Substitutions in a minibinder against a RelE/StbE family toxin

The target, a bacterial addiction module toxin of the RelE/StbE family: MPAKYLSTDKSVQKQLKKLPLHINEKVIKVLSVIQENPLSGVRLHGDLKNYYKFRVGDYRIIYKFDKTLSIVEILKVEHRQGVYR

The starting design, a 79-residue minibinder: EKKMSSEEKRREELIEQISSLVSEKGGQYSQIIDILRELSKGGQSKEEEEEDIRDIKQLVELMVANIAEILRLIAELEQ

Co-folded model of the target and the binder:
Amino acid sequence: MPAKYLSTDKSVQKQLKKLPLHINEKVIKVLSVIQENPLSGVRLHGDLKNYYKFRVGDYRIIYKFDKTLSIVEILKVEHRQGVYR
Amino acid sequence: EKKMSSEEKRREELIEQISSLVSEKGGQYSQIIDILRELSKGGQSKEEEEEDIRDIKQLVELMVANIAEILRLIAELEQ
Repeated sequence: MPAKYLSTDKSVQKQLKKLPLHINEKVIKVLSVIQENPLSGVRLHGDLKNYYKFRVGDYRIIYKFDKTLSIVEILKVEHRQGVYR
Repeated sequence: EKKMSSEEKRREELIEQISSLVSEKGGQYSQIIDILRELSKGGQSKEEEEEDIRDIKQLVELMVANIAEILRLIAELEQ
């Protein structure tokens, strides 16, 4: 069930450039994992059926998967922050 | 001429579904390993540790659901 397409916009590409080199390399490999298996992530919210989080150490990749169009859209890559409540 | 029967089509679908679910477990497993490595280093806040444990639990729950689905699909293949 690989996705045919995976997209990143300028904002995400800028986030990737800011990552430490070893984290950037891991994240790039994980984008391939996500494209091959889009359902591997944790669903973010039951009501937001197409949104996922994929953990990479202390970072997370937030993405959307449209099953019908076979598109993974990377929404952001971020380091965990202290308290989110 | 050789036609693919509806049973042969269903068999191929089942094999593809099982393969996809097995591949998904790899991504879930790698995330759990990463989180456990971070926990082992220490230094997380209490809130960060709680998030890590919650994420591991959700990933394990996904793996359990996928294993259950794989077993159901295997049972159909056995017929």

The site combines the target's N-terminus, a loop running from Asn37 to Arg43, and a basic patch formed by Lys53, Arg55, Arg60 and Arg80. The binder's first helix runs past the loop and the target's Phe54, while its second faces the basic patch and the target's Val42. Every structure and binding outcome here is predicted rather than measured.

The first candidate is p.Gln31Tyr, and its predicted binding is weaker than the starting design's. Gln31, on the first helix, hydrogen bonds to the target backbone at Ser40 and Arg55 and rests against Phe54. A bulky ring probably cannot reproduce the amide's geometry, although the variant has no reliable pose to confirm this.

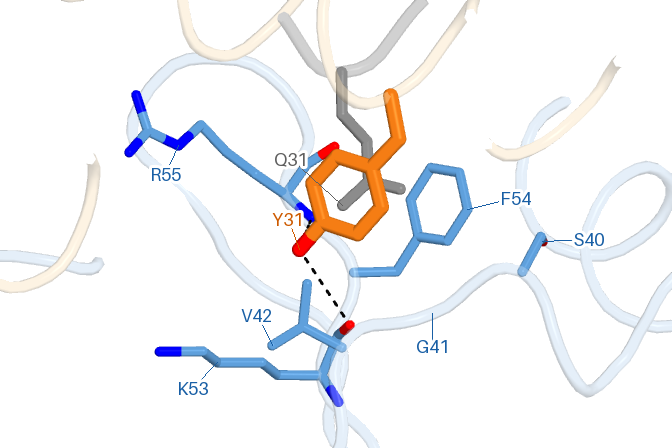
The p.Gln31Tyr substitution near target Ser40, Phe54 and Arg55, with the old side chain gray, the new one orange and target residues blue. In every panel, a dashed line is a polar contact in that particular model; only those that persist from model to model count as bonds in the text.

On the second helix, p.Glu47Ala brings no real change in computed binding. Neither side chain keeps a steady hold on the target, and the small contact shifts elsewhere seem to matter little.

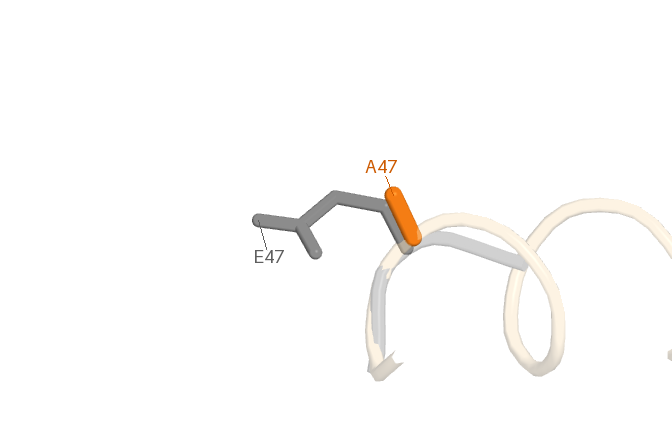
The p.Glu47Ala substitution, with the old binder laid onto the new pose and no target residue close enough to draw.

A candidate pairing p.Gln31Glu with p.Glu48Asp is modelled as a weaker binder than the best design so far. One substitution removes the amide that bonds to the target backbone, and the other shortens a second-helix side chain lying against the target's Arg80. The pose is uncertain, and this pair alone cannot tell us which is responsible.

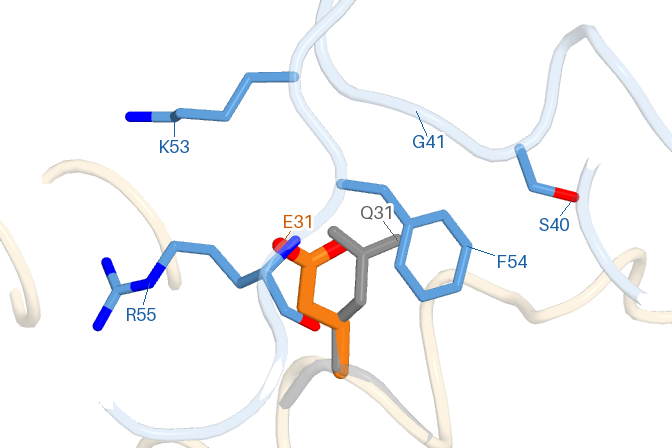
The p.Gln31Glu substitution near target Ser40, Phe54 and Arg55, with the variant laid onto the earlier design's pose.

With p.Glu48Asp alone, the binder is expected to bind about as strongly as before. Aspartate still lies against the target's Arg80. That points to Glu31 as the problem in the pair, plausibly because a carboxylate cannot donate a hydrogen bond to a backbone carbonyl.

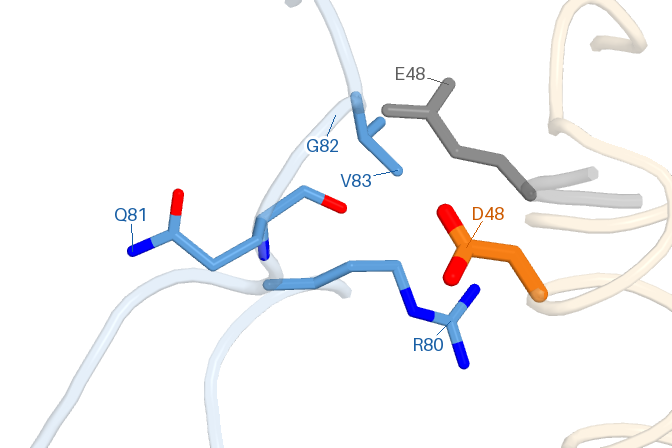
The p.Glu48Asp substitution beside target Arg80 and Gln81.

Predicted binding for p.Glu47Arg is roughly level with the best design so far. Arginine finds no lasting target contact either, so even a charge reversal is tolerated here.

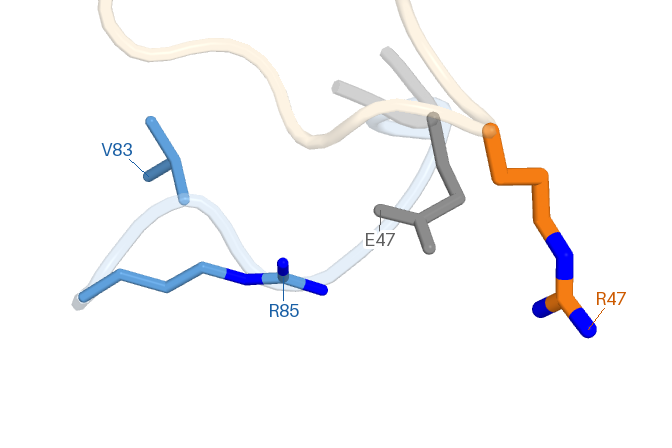
The p.Glu47Arg substitution with target Val83 and Arg85.

The p.Leu59Lys candidate is a step back in predicted binding. Leu59, on the second helix, makes a hydrophobic contact with the target's Val42. Lysine yields no dependable pose, and I suspect a positive charge sits badly against that valine on an already basic surface.

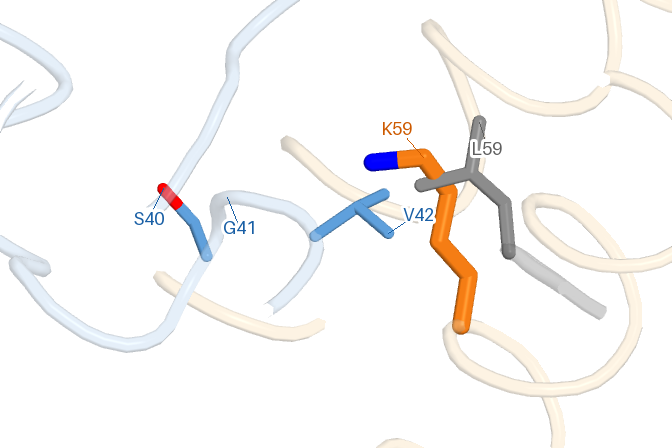
The p.Leu59Lys substitution beside target Ser40, Gly41 and Val42.

The p.Asp55Tyr variant is also computed to be a weaker binder. The binder's Asp55, on the second helix, forms salt bridges with the target's Lys53 and Arg55. Tyrosine gives up the charge and adds bulk, either of which could explain why the model cannot settle on a placement.

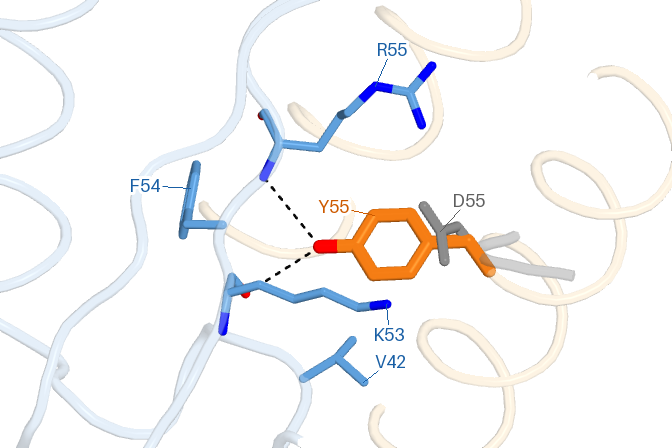
The p.Asp55Tyr substitution near target Val42, Lys53 and Arg55.

Following p.Glu24Asn and p.Glu48Asn together, the binder is predicted to bind more strongly, and this becomes the best design so far. On the first helix, Glu24 touched the target's Asn37 and Leu39, whereas Asn24 lies against Leu39 and Ser40. Asn48 stays against the target's Arg80, adds a hydrogen bond to it through the binder's backbone, and bonds to the backbone of Gln81. The binder's Asp55 loses its bridge to the target's Arg55. The new hydrogen bonds may outweigh that loss, but neither substitution can be credited separately.

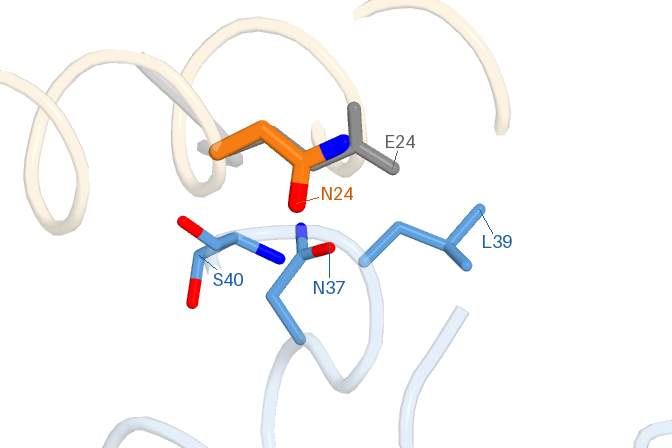
The p.Glu24Asn substitution beside target Asn37, Leu39 and Ser40.

On that new background, computed binding for p.Ile35Glu is lower. Ile35, on the first helix, leans on the target's Arg55. An acid might seem a natural partner, but no trustworthy pose emerges. Perhaps this position needs nonpolar contact with the arginine more than it needs charge.

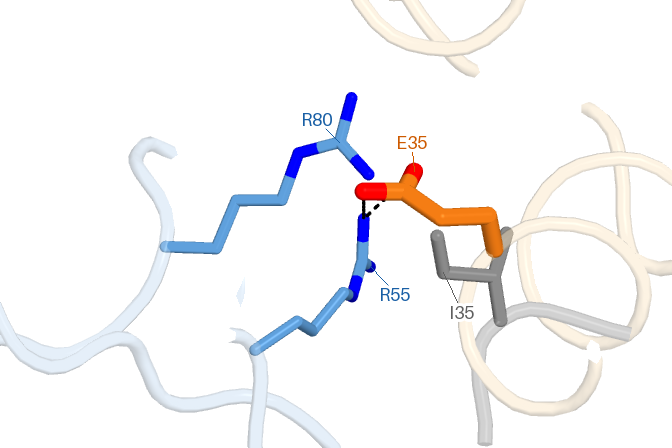
The p.Ile35Glu substitution near target Arg55 and Arg80.

The p.Asp52Tyr candidate falls behind the best design so far in predicted binding. Asp52, on the second helix, bridges the target's Arg55 and Arg80, which a neutral ring cannot do. The variant's placement is unresolved, but the result resembles that of tyrosine at binder position 55.

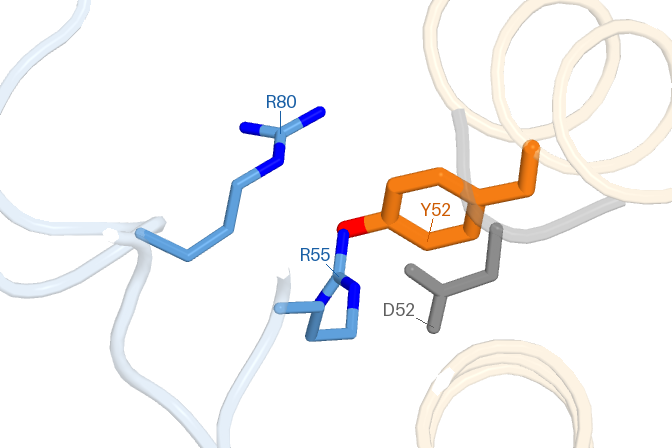
The p.Asp52Tyr substitution near target Arg55 and Arg80.

The p.Gly27Val variant is modelled as a stronger binder and is carried forward. Gly27, on the first helix, only grazed the target's Ser40 and Phe54. Valine nestles against both and reaches Val33 and Asn37, apparently filling space that glycine left empty. The binder's Ser23 gains a hydrogen bond to the target's Asn37, and its Asp55 recovers the bridge to Arg55, while Gln31 lets go of that arginine and Asp34 loses a bridge to the target's Lys26.

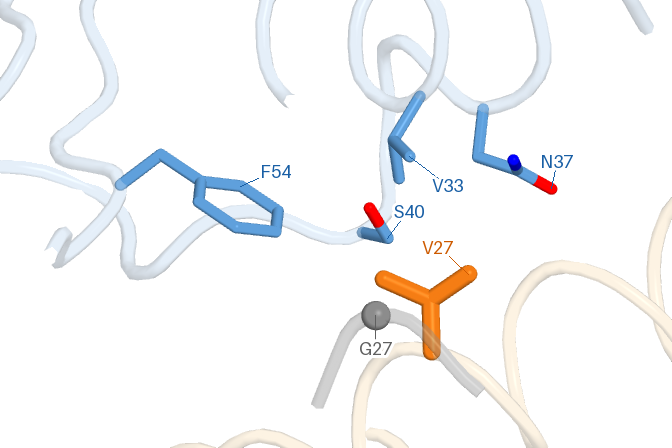
The p.Gly27Val substitution among target Val33, Asn37, Ser40 and Phe54.

After p.Gln58Thr, the binder is expected to bind more weakly. At this stage Gln58, on the second helix, contacts the target's Val42 and Arg43 and hydrogen bonds to the Arg43 backbone. Threonine seems too short, as it only brushes Val42, and the binder's Asp55 slips off that valine too.

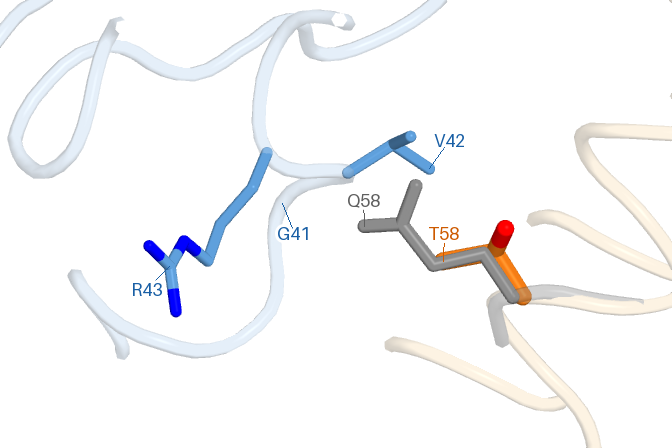
The p.Gln58Thr substitution beside target Gly41, Val42 and Arg43.

Predicted binding for p.Gln28Met with p.Gln44Glu is higher, and both join the best design so far. Met28, on the first helix, touches the target's Ser40 as glutamine did. In the loop between the binder's helices, Glu44 replaces a hydrogen bond to the target's Arg80 with salt bridges to Arg80 and Arg85. The backbone of the binder's Asn24 also gains a hydrogen bond to the target's Asn37. Charge pairing is a tempting explanation, but the substitutions are not tested apart.

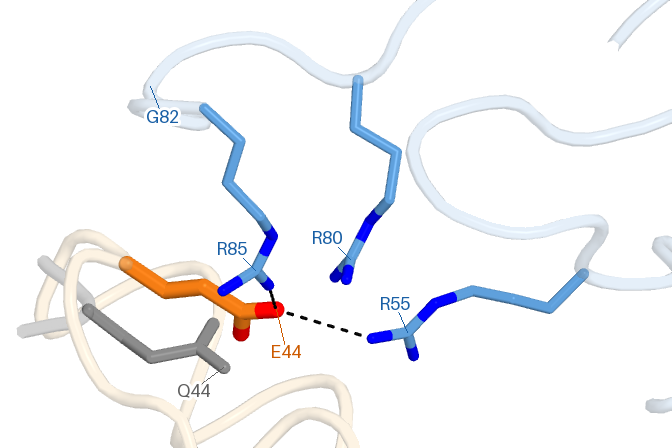
The p.Gln44Glu substitution with target Arg55, Arg80 and Arg85.

The p.Leu62Gln candidate is a large improvement in computed binding and becomes the best design so far. Leu62, on the second helix, hardly reached the target's Gly41 and Arg43. Glutamine hydrogen bonds to the backbone of both and lies along Arg43, while the binder's Asn24 gains bonds to the target backbone at Leu39 and Ser40. The binder's Gln58 gives up its hold on Arg43, and Asn48 its bond to Gln81. The gain probably comes from amides satisfying the loop's backbone groups, which leucine cannot do.

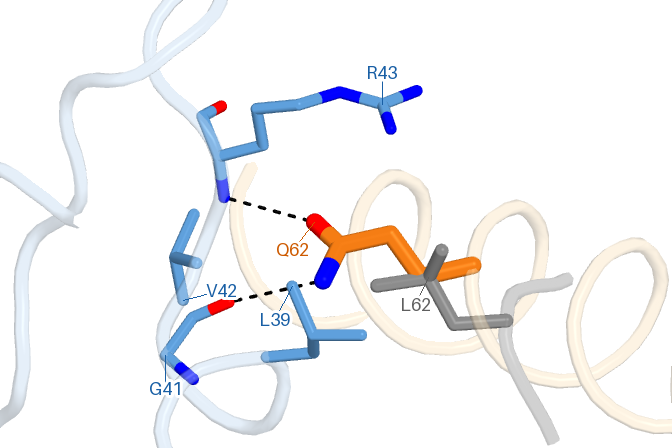
The p.Leu62Gln substitution beside target Gly41, Val42 and Arg43.

The p.Ile35Trp variant is predicted to be a weaker binder. Tryptophan keeps the contact with the target's Arg55 and extends to Val42, but the binder's Asp55 loses its bridge to Arg55. The binder's Glu44 also loses the target's Arg80 and sits near the like-charged target Asp58. The large ring seems to disturb the surrounding charge pairs, so with glutamate also disfavored, a modest hydrophobic side chain looks the better fit.

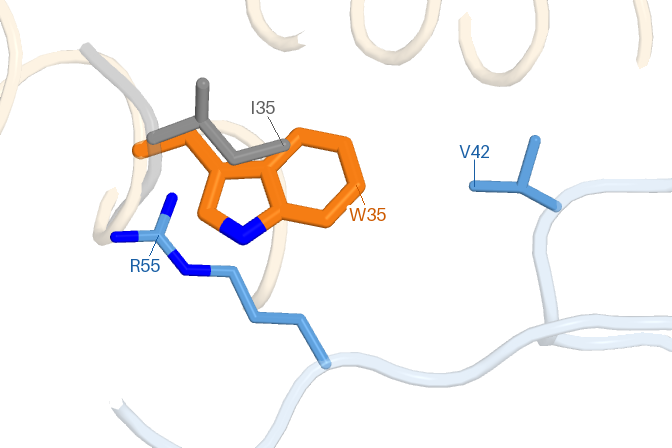
The p.Ile35Trp substitution near target Val42 and Arg55.

Following p.Glu16Met, modelled binding stays about where it was, and the substitution is not kept. Both side chains touch the target's Met1 from the first helix, and this peripheral contact appears indifferent to the swap.

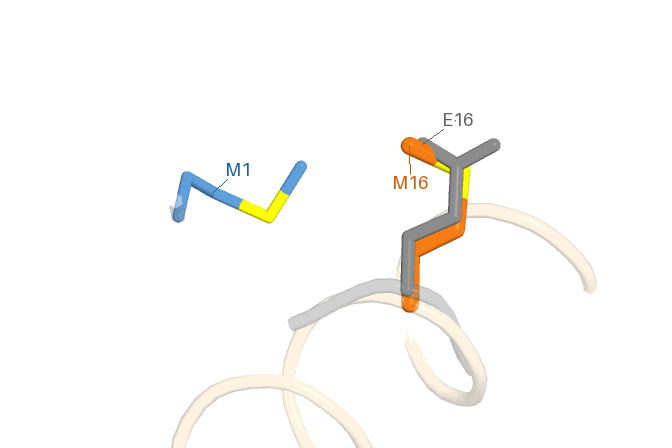
The p.Glu16Met substitution beside target Met1.

Predicted binding for p.Asn24Arg with p.Asn48Glu is lower than for the best design so far. Arg24 keeps the bond from its own backbone to the target's Asn37 and touches Leu39 and Ser40, but no longer hydrogen bonds to their backbone. Glu48 trades its backbone hydrogen bond to the target's Arg80 for a salt bridge and touches Tyr84, while the binder's Ser20 loses contact with the target's Met1. The new bridge apparently does not repay these losses, though the cost cannot be assigned to either substitution.

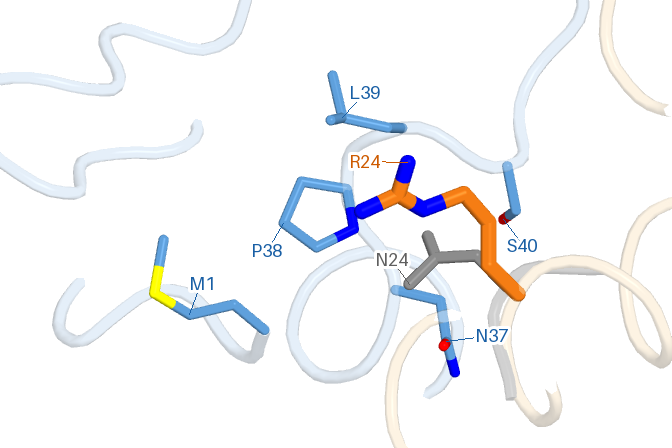
The p.Asn24Arg substitution near target Asn37, Leu39 and Ser40.

The best design overall carries p.Glu24Asn, p.Gly27Val, p.Gln28Met, p.Gln44Glu, p.Glu48Asn and p.Leu62Gln. It is predicted to bind far better than the starting design, with a confidently modelled interface.

Its sequence is: EKKMSSEEKRREELIEQISSLVSNKGVMYSQIIDILRELSKGGESKENEEEDIRDIKQLVEQMVANIAEILRLIAELEQ

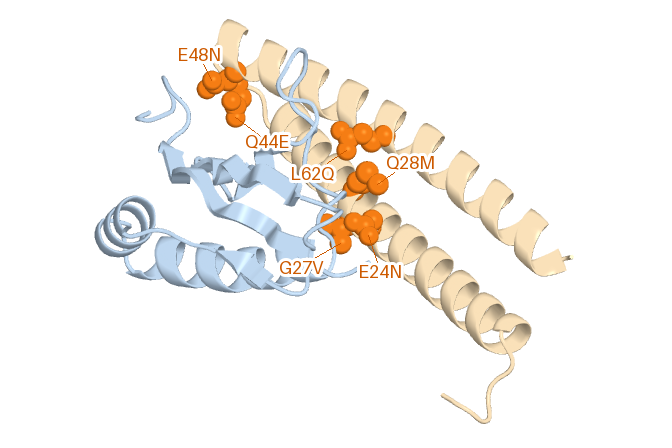
The whole final complex, with the target pale blue, the binder pale orange and the side chains that differ from the start as orange spheres.

The predictions favor a binder that meets the target's loop with amides and its basic patch with acids. Gln31 and Gln62 supply hydrogen bonds to the loop backbone, as does Asn24, and position 58 prefers glutamine to the shorter threonine. Asp52 and Asp55 anchor the basic patch alongside Glu51, which is never varied. Compact hydrophobic side chains suit the spaces between, with Val27 against the target's Val33 and Phe54, Ile35 against Arg55, and Leu59 against Val42. Asn24 with Asn48, and Met28 with Glu44, are supported only as pairs, while binder positions 16 and 47 tolerate the changes tried. The predictions argue against large aromatics at binder positions 31, 35, 52 and 55, lysine at 59, and glutamate at 35 and probably 31, however inviting the nearby positive charge looks.